Nanobody design against a dynein linker domain

The target is a dynein heavy chain linker domain-containing protein from Opisthokonta.

Target sequence: MAMKLSPYYKQFEEDALAWEDKLNRINALFDVWIDVQRRWVYLEGIFTGSADIKHLLPIETSRFQGVSTEFLGLMKRVAKSPLVIDVLNIPNSQRQLERLADLLGKIQKALGEYLERERSSFPRQVIFEWPALYFVNVV

Starting nanobody, numbered sequentially along the chain: EVQLVESGGGLVQAGGSLGLSCSASGLILFIYSTGWYRQAPGKQREFVARISSRGSTGYADTVKGRFTISRDNAKNTVYLQMNSLKPEDTAVYYCSSLTLFDERYWGQGTLVTVSS

In silico complex, binder last:
């Protein structure tokens, strides 16, 4: 035969599983958030610190400005919340962050392609005077 | 402001050759996939050739072996060398570049007429 679990034990188990699910969802959300924030801070430093990059890569600059607007908007919404767990209530935030991560990856790829070709085309001392020197020093 | 400008179009006899070029401003061509499309009167625009950022080339079956796409990164220019031209190659040829964000830019086109 089976011993019946008390109603109290069963309810406790259900509550524990619900909290485990919330913690897993928070962890997944912050993993993508941290990736977006790291890439955004890196690229923000490059685009803010170099007028030459804005001229050379205007498409990527415009896309980065759009990403910045969305990410800063999300940060402002989170800053208004008194509890970290309330971030789960921001609709579509994980999907938005995943899209921003993809866009930032493409921007970073275009920058990398440009810098690789400039490095191959110029002497090493000329590279020190261009955005490639800034990018090399940061990495 | 992104601009793609085609040149080199004109009238040529069947069996002849013609070279097209596409110069860009506001867009660095070697970062993106750039190529050529064409549109004959009364037909839909069709793919002709492309060159990827890494230099890999692709061609439509109808032009393979006759057309060659190439690129000059220093001049920010993409070329289409068209050999063994046929009257069926008569069309407006458009330069096109596809960004990493799946945004496609087009030139205004250059007319190629192949007479028999």
């Amino acid at each position: 035969m089976a011993m019946k679990l008390s109603p109290y034990y069963k309810q406790f188990e259900e509550d524990a599983l619900a909290w485990e699910d919330k913690l897993n969802r928070i962890n997944a959300l912050f993993d993508v958030w941290i990736d977006v924030q790291r890439r955004w801070v890196y690229l923000e430093g490059i685009f803010t610190g170099s007028a030459d990059i804005k001229h050379l890569l205007p498409i990527e600059t415009s896309r980065f400005q759009g990403v910045s607007t969305e990410f800063l908007g999300l940060m402002k919404r989170v800053a208004k919340s008194p509890l970290v767990i309330d971030v789960l209530n921001i609709p579509n935030s994980q999907r938005q962050l995943e899209r921003l991560a993809d866009l930032l990856g493409k921007i970073q790829k275009a920058l990398g392609e440009y810098l690789e070709r400039e490095r191959s085309s110029f002497p090493r001392q000329v590279i020190f005077e261009w955005p490639a020197l800034y990018f090399v020093n940061v990495v | 402001e992104v601009q793609l400008v085609e040149s080199g179009g004109g009238l040529v006899q069947a069996g002849g050759s013609l070279g097209l070029s596409c110069s860009a401003s506001g867009l660095i061509l070697f970062i993106y996939s750039t190529g050529w499309y064409r549109q004959a009167p009364g037909k839909q625009r069709e793919f002709v050739a492309r060159i990827s950022s890494r230099g890999s080339t692709g061609y439509a079956d109808t032009v393979k072996g006759r057309f060659t796409i190439s690129r000059d990164n220093a001049k920010n220019t993409v070329y289409l060398q068209m050999n063994s031209l046929k009257p069926e190659d008569t069309a407006v040829y458009y330069c096109s570049s596809l960004t990493l964000f799946d945004e496609r830019y087009w030139g205004q086109g250059t007319l190629v007429t192949v007479s028999s």

All structures and changes in binding described here are computed, not measured.

The first mutant makes the edits L27->K and F101->L. In the binder, L27 of CDR1 rests against target I59, while F101 of CDR3 lies among target I59, E60, R63, L103, K106 and I107. The mutant ranks far lower than the starting design and has no reliable pose. Leucine may underfill the aromatic ring's site, though the new charge near I59 could also contribute.

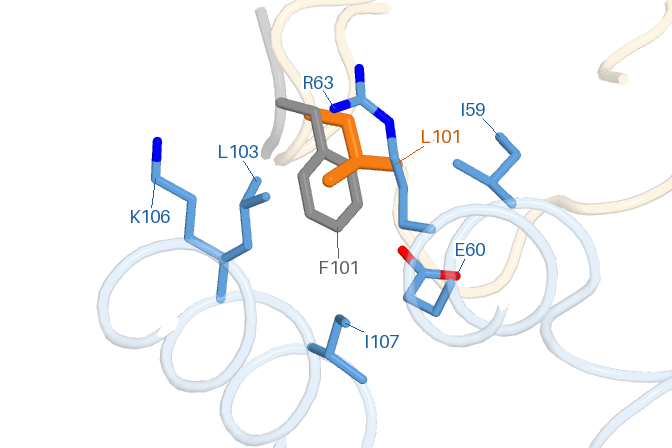
F101->L on the parent pose near target I59, L103 and I107, with the old side chain gray, the new one orange and target residues blue. Dashes in these pictures mark polar contacts in a single prediction; the text follows the consensus of the predictions, so the two can differ.

The starting design remains the parent sequence, the best so far, and now receives L27->I, F101->Y and E103->P. Binder E103 forms a salt bridge with target R63. This is a much poorer predicted binder, and its placement is uncertain. Proline cannot keep the bridge, and tyrosine's hydroxyl may suit the largely hydrophobic site poorly.

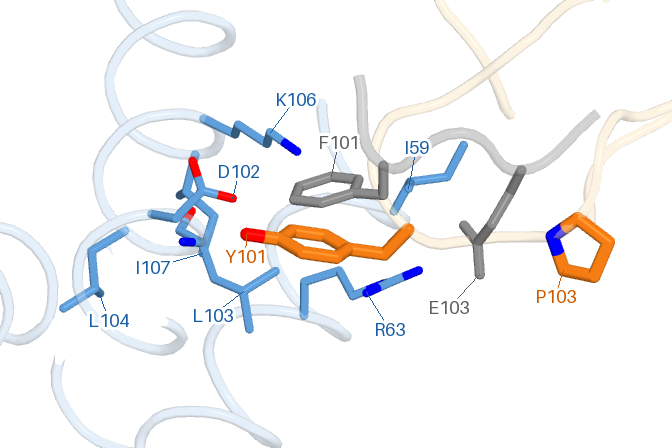
F101->Y and E103->P on the parent pose, with target I59, R63, L103 and I107.

L27->F and E103->R alter the same contacts with target I59 and R63, leaving F101 in place. The combination ranks worse. F27 only grazes target P58, and R103 finds no lasting partner. Both contacts are lost, and the charge reversal plausibly adds repulsion from R63.

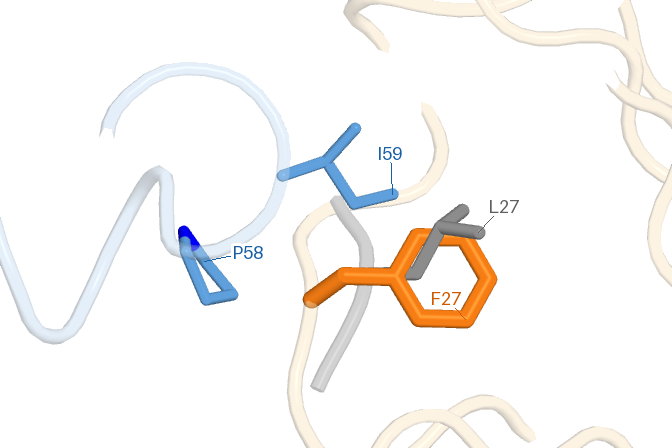
L27->F beside target P58 and I59.

Next come L27->Q, F30->L and T99->P. Binder L27 and T99 both touch target I59, and F30 lies against target Y114 and R117. The edits are computed to be strongly unfavorable, with no dependable pose. Proline may distort CDR3, but its effect cannot be separated from the CDR1 changes.

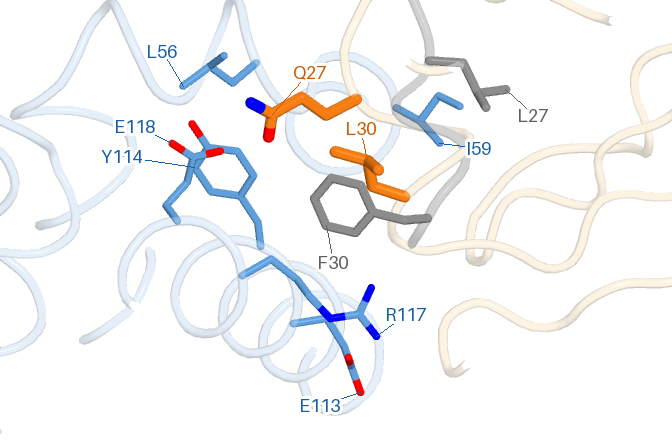
F30->L and L27->Q on the parent pose, with target I59, Y114 and R117.

Another mutant combines G26->F, F30->K and L100->F. Binder G26 skims target P58, F30 meets Y114 and R117, and L100 sits against K109 and A110. It ranks higher and becomes the parent sequence. K30 keeps the R117 contact and forms a salt bridge with target E118, F100 extends to target E113, and F26 only brushes H55 and P58. Binder I31 shifts from A110 to E113, and binder S53 gains a hydrogen bond to E113. The added charge pair and broader packing on the target helix are likely contributors.

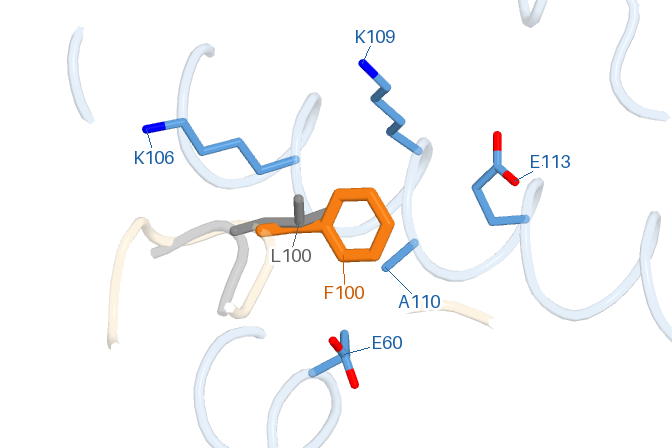
L100->F with target K109, A110 and E113.

F26->I, I28->L and Y105->I follow. Binder F26 lightly touches target H55 and P58, I28 contacts L56 and Y114, and Y105 lies on I59. The mutant ranks much worse and cannot be placed with confidence. All three replacements are hydrophobic, so shape or loop conformation may matter here.

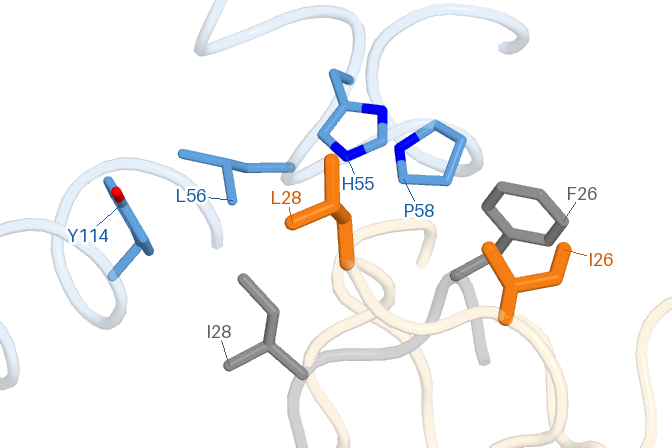
I28->L and F26->I on the parent pose, with target H55, L56, P58 and Y114.

Y32->K, S53->K and R54->Y change a polar group of contacts. Binder Y32 hydrogen bonds to target E60, while in CDR2, S53 hydrogen bonds to target E113 and R54 forms a salt bridge with it. The result is a far poorer predicted binder with an unresolved pose. Lysines near glutamates look attractive, but the original bonds probably depend on side-chain length and direction as well.

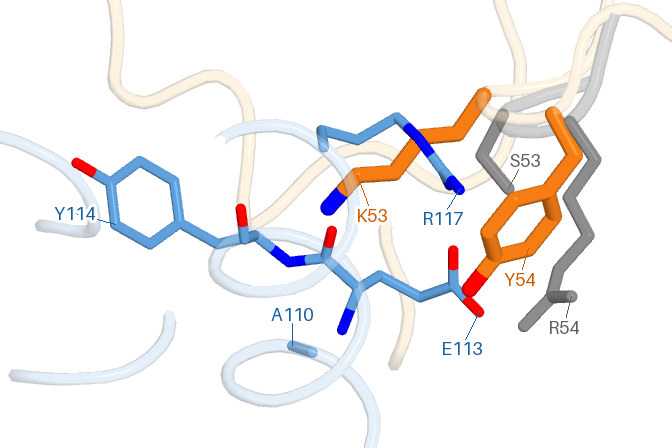
R54->Y and S53->K on the parent pose, with target E113 and R117.

Consider I31->E, D102->P and Y105->K. Binder I31 packs against target E113 and Y114, D102 just reaches K106, and Y105 contacts I59. This set ranks far lower, and no trustworthy pose emerges. Glutamate would put like charge beside E113, although proline or the loss of Y105 could also disturb CDR3.

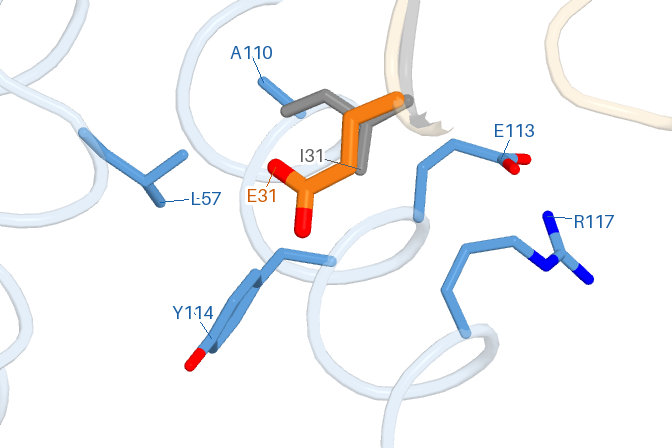
I31->E on the parent pose, with target A110, E113 and Y114.

I31->S, Y32->N and D102->N put small polar residues at the positions facing target E113 and Y114, E60, and K106, respectively. These edits are computed to be highly unfavorable, leaving the pose in doubt. Serine offers little packing surface, and asparagine may be too short to reach E60.

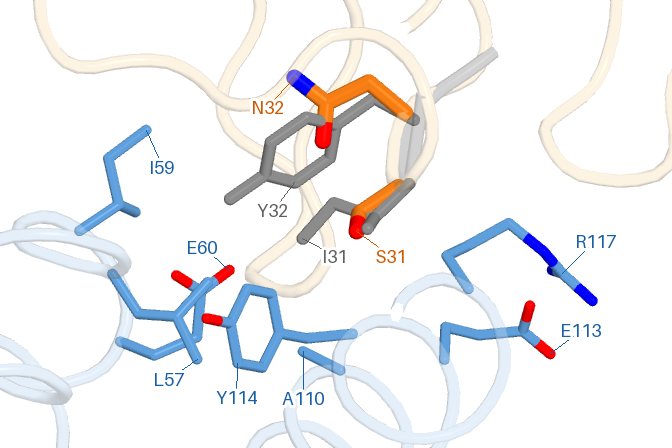
I31->S and Y32->N on the parent pose, with target E60, E113 and Y114.

K30->R and I31->L preserve chemical class. Binder K30 touches target R117 and pairs with E118, while I31 rests on E113 and Y114. The mutant ranks far worse and lacks a convincing pose. The contacts do not explain so large a drop, though a close steric fit is one possibility.

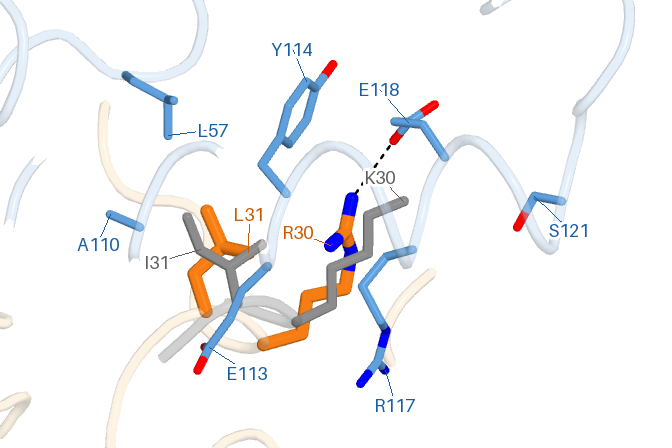
I31->L and K30->R with target E113, Y114, R117 and E118.

L27->G, I28->L and K30->N also lie within CDR1. Binder L27 contacts target I59, I28 contacts L56 and Y114, and K30 contacts R117 and E118. This mutant is a better predicted binder, and all three edits carry forward. L28 retains both packing partners and adds a backbone-to-backbone hydrogen bond with L56, while binder Y32 now also packs against E60. G27 only skims target H55, L56 and P58, and N30 keeps R117 without the salt bridge. Glycine may let the loop settle differently, offsetting the lost contacts. I28->L also appeared in a much lower-ranked mutant, so an edit's company matters.

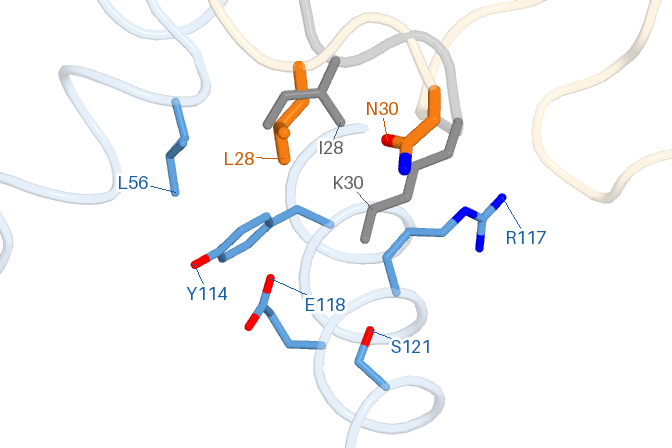
I28->L and K30->N with target L56, Y114, R117 and E118.

The new parent sequence receives I31->K and E103->A. Binder I31 now touches target L57, E113 and Y114, and E103 still pairs with R63. The mutant ranks much lower, with no settled pose. Alanine removes the salt bridge, and lysine may fit the partly hydrophobic site poorly despite the nearby glutamate.

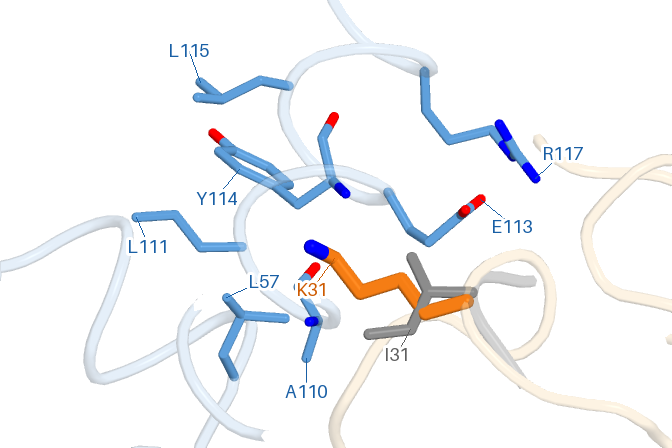
I31->K on the parent pose, with target L57, E113 and Y114.

In G27->D with F100->Q, the binder's glycine lies lightly against target H55, L56 and P58, and its phenylalanine covers K109, A110 and E113. The pair is computed to be very unfavorable, and the pose is unreliable. Glutamine probably packs less well on the helix, and aspartate may restrict CDR1.

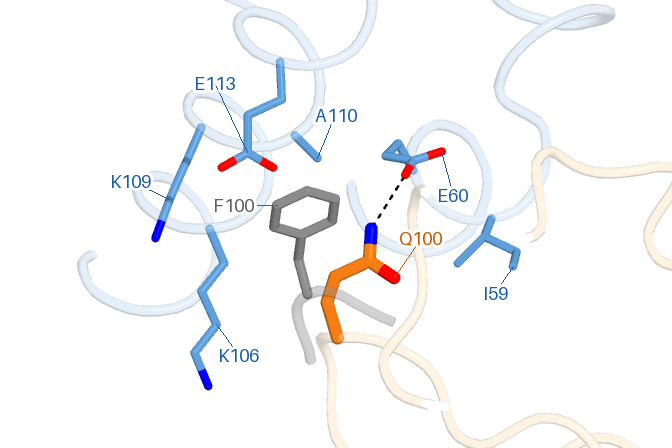
F100->Q with target K109, A110 and E113.

N30->D, S53->Q and F100->S span all three loops. Binder N30 touches target R117, S53 hydrogen bonds to E113 and, through backbone, to R117, and F100 covers K109, A110 and E113. A far poorer predicted binder results, without a credible pose. Serine gives up most of the ring's surface, and aspartate may be repelled by target E118.

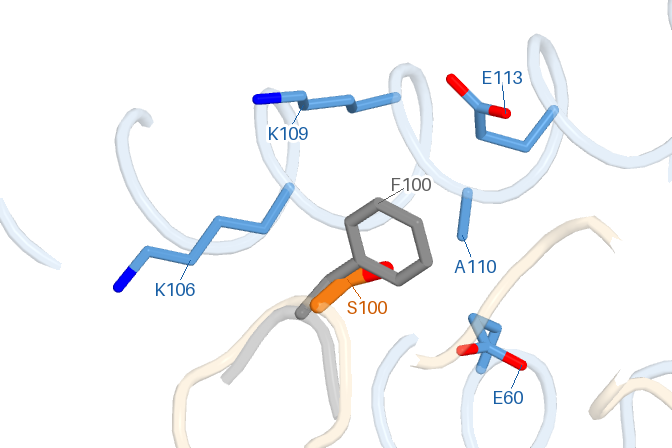
F100->S on the parent pose, with target K109, A110 and E113.

G27->M and N30->K replace the binder residue that brushes target H55, L56 and P58 and the one resting on R117. The mutant ranks better and takes over as the parent sequence. M27 restores packing against I59, K30 regains the E118 salt bridge, and binder S53 adds packing against E113. The recovered contacts apparently outweigh binder L28's loss of its hydrogen bond and packing with L56.

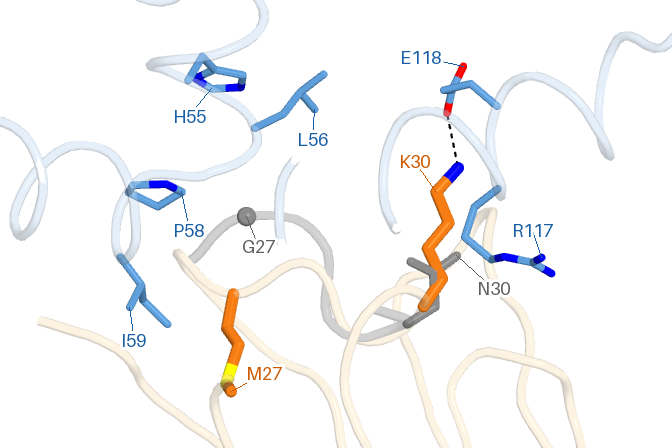
N30->K and G27->M with target I59, R117 and E118.

I31->V and Y32->K alter the binder's packing against target E113 and Y114 and its hydrogen bond and packing with E60. This mutant ranks far lower, and its pose is uncertain. Valine may leave a gap, and lysine cannot reproduce the flat tyrosine ring, but neither edit is tested alone.

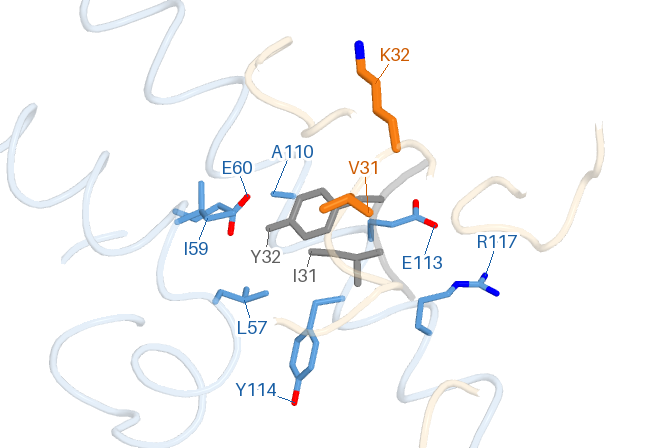
I31->V and Y32->K on the parent pose, with target E60, E113 and Y114.

The best design overall is the parent sequence produced by G27->M and N30->K. Relative to the start it carries G26->F, L27->M, I28->L, F30->K and L100->F, and it is a far better predicted binder with a confidently modelled interface.

Final sequence: EVQLVESGGGLVQAGGSLGLSCSASFMLLKIYSTGWYRQAPGKQREFVARISSRGSTGYADTVKGRFTISRDNAKNTVYLQMNSLKPEDTAVYYCSSLTFFDERYWGQGTLVTVSS

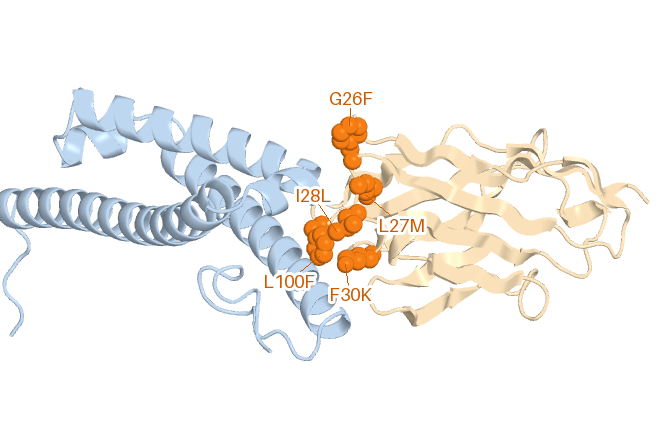
The final complex, with the target pale blue, the binder pale orange and side chains that differ from the start as orange spheres.

Because every mutant combines edits, the preferences of single positions remain inferences. The predictions favor a hydrophobic center, with binder F101 among target I59, L103 and I107, F100 over K109, A110 and E113, and L28 and I31 against Y114. Binder V2, M27 and T99 surround target I59, although position 27 can also accept glycine. Around this center, they favor matched polar partners: binder Y32 for target E60, S53 and R54 for E113, E103 for R63, and K30 for E118, the last being dispensable in one improved mutant.

The predictions argue against small or polar residues at binder position 100, prolines in CDR3 and loss of the acid at 103. Every mutant that replaces binder I31, Y32 or F101 ranks far lower, even when the substitution is conservative, so these side chains are best kept as they are.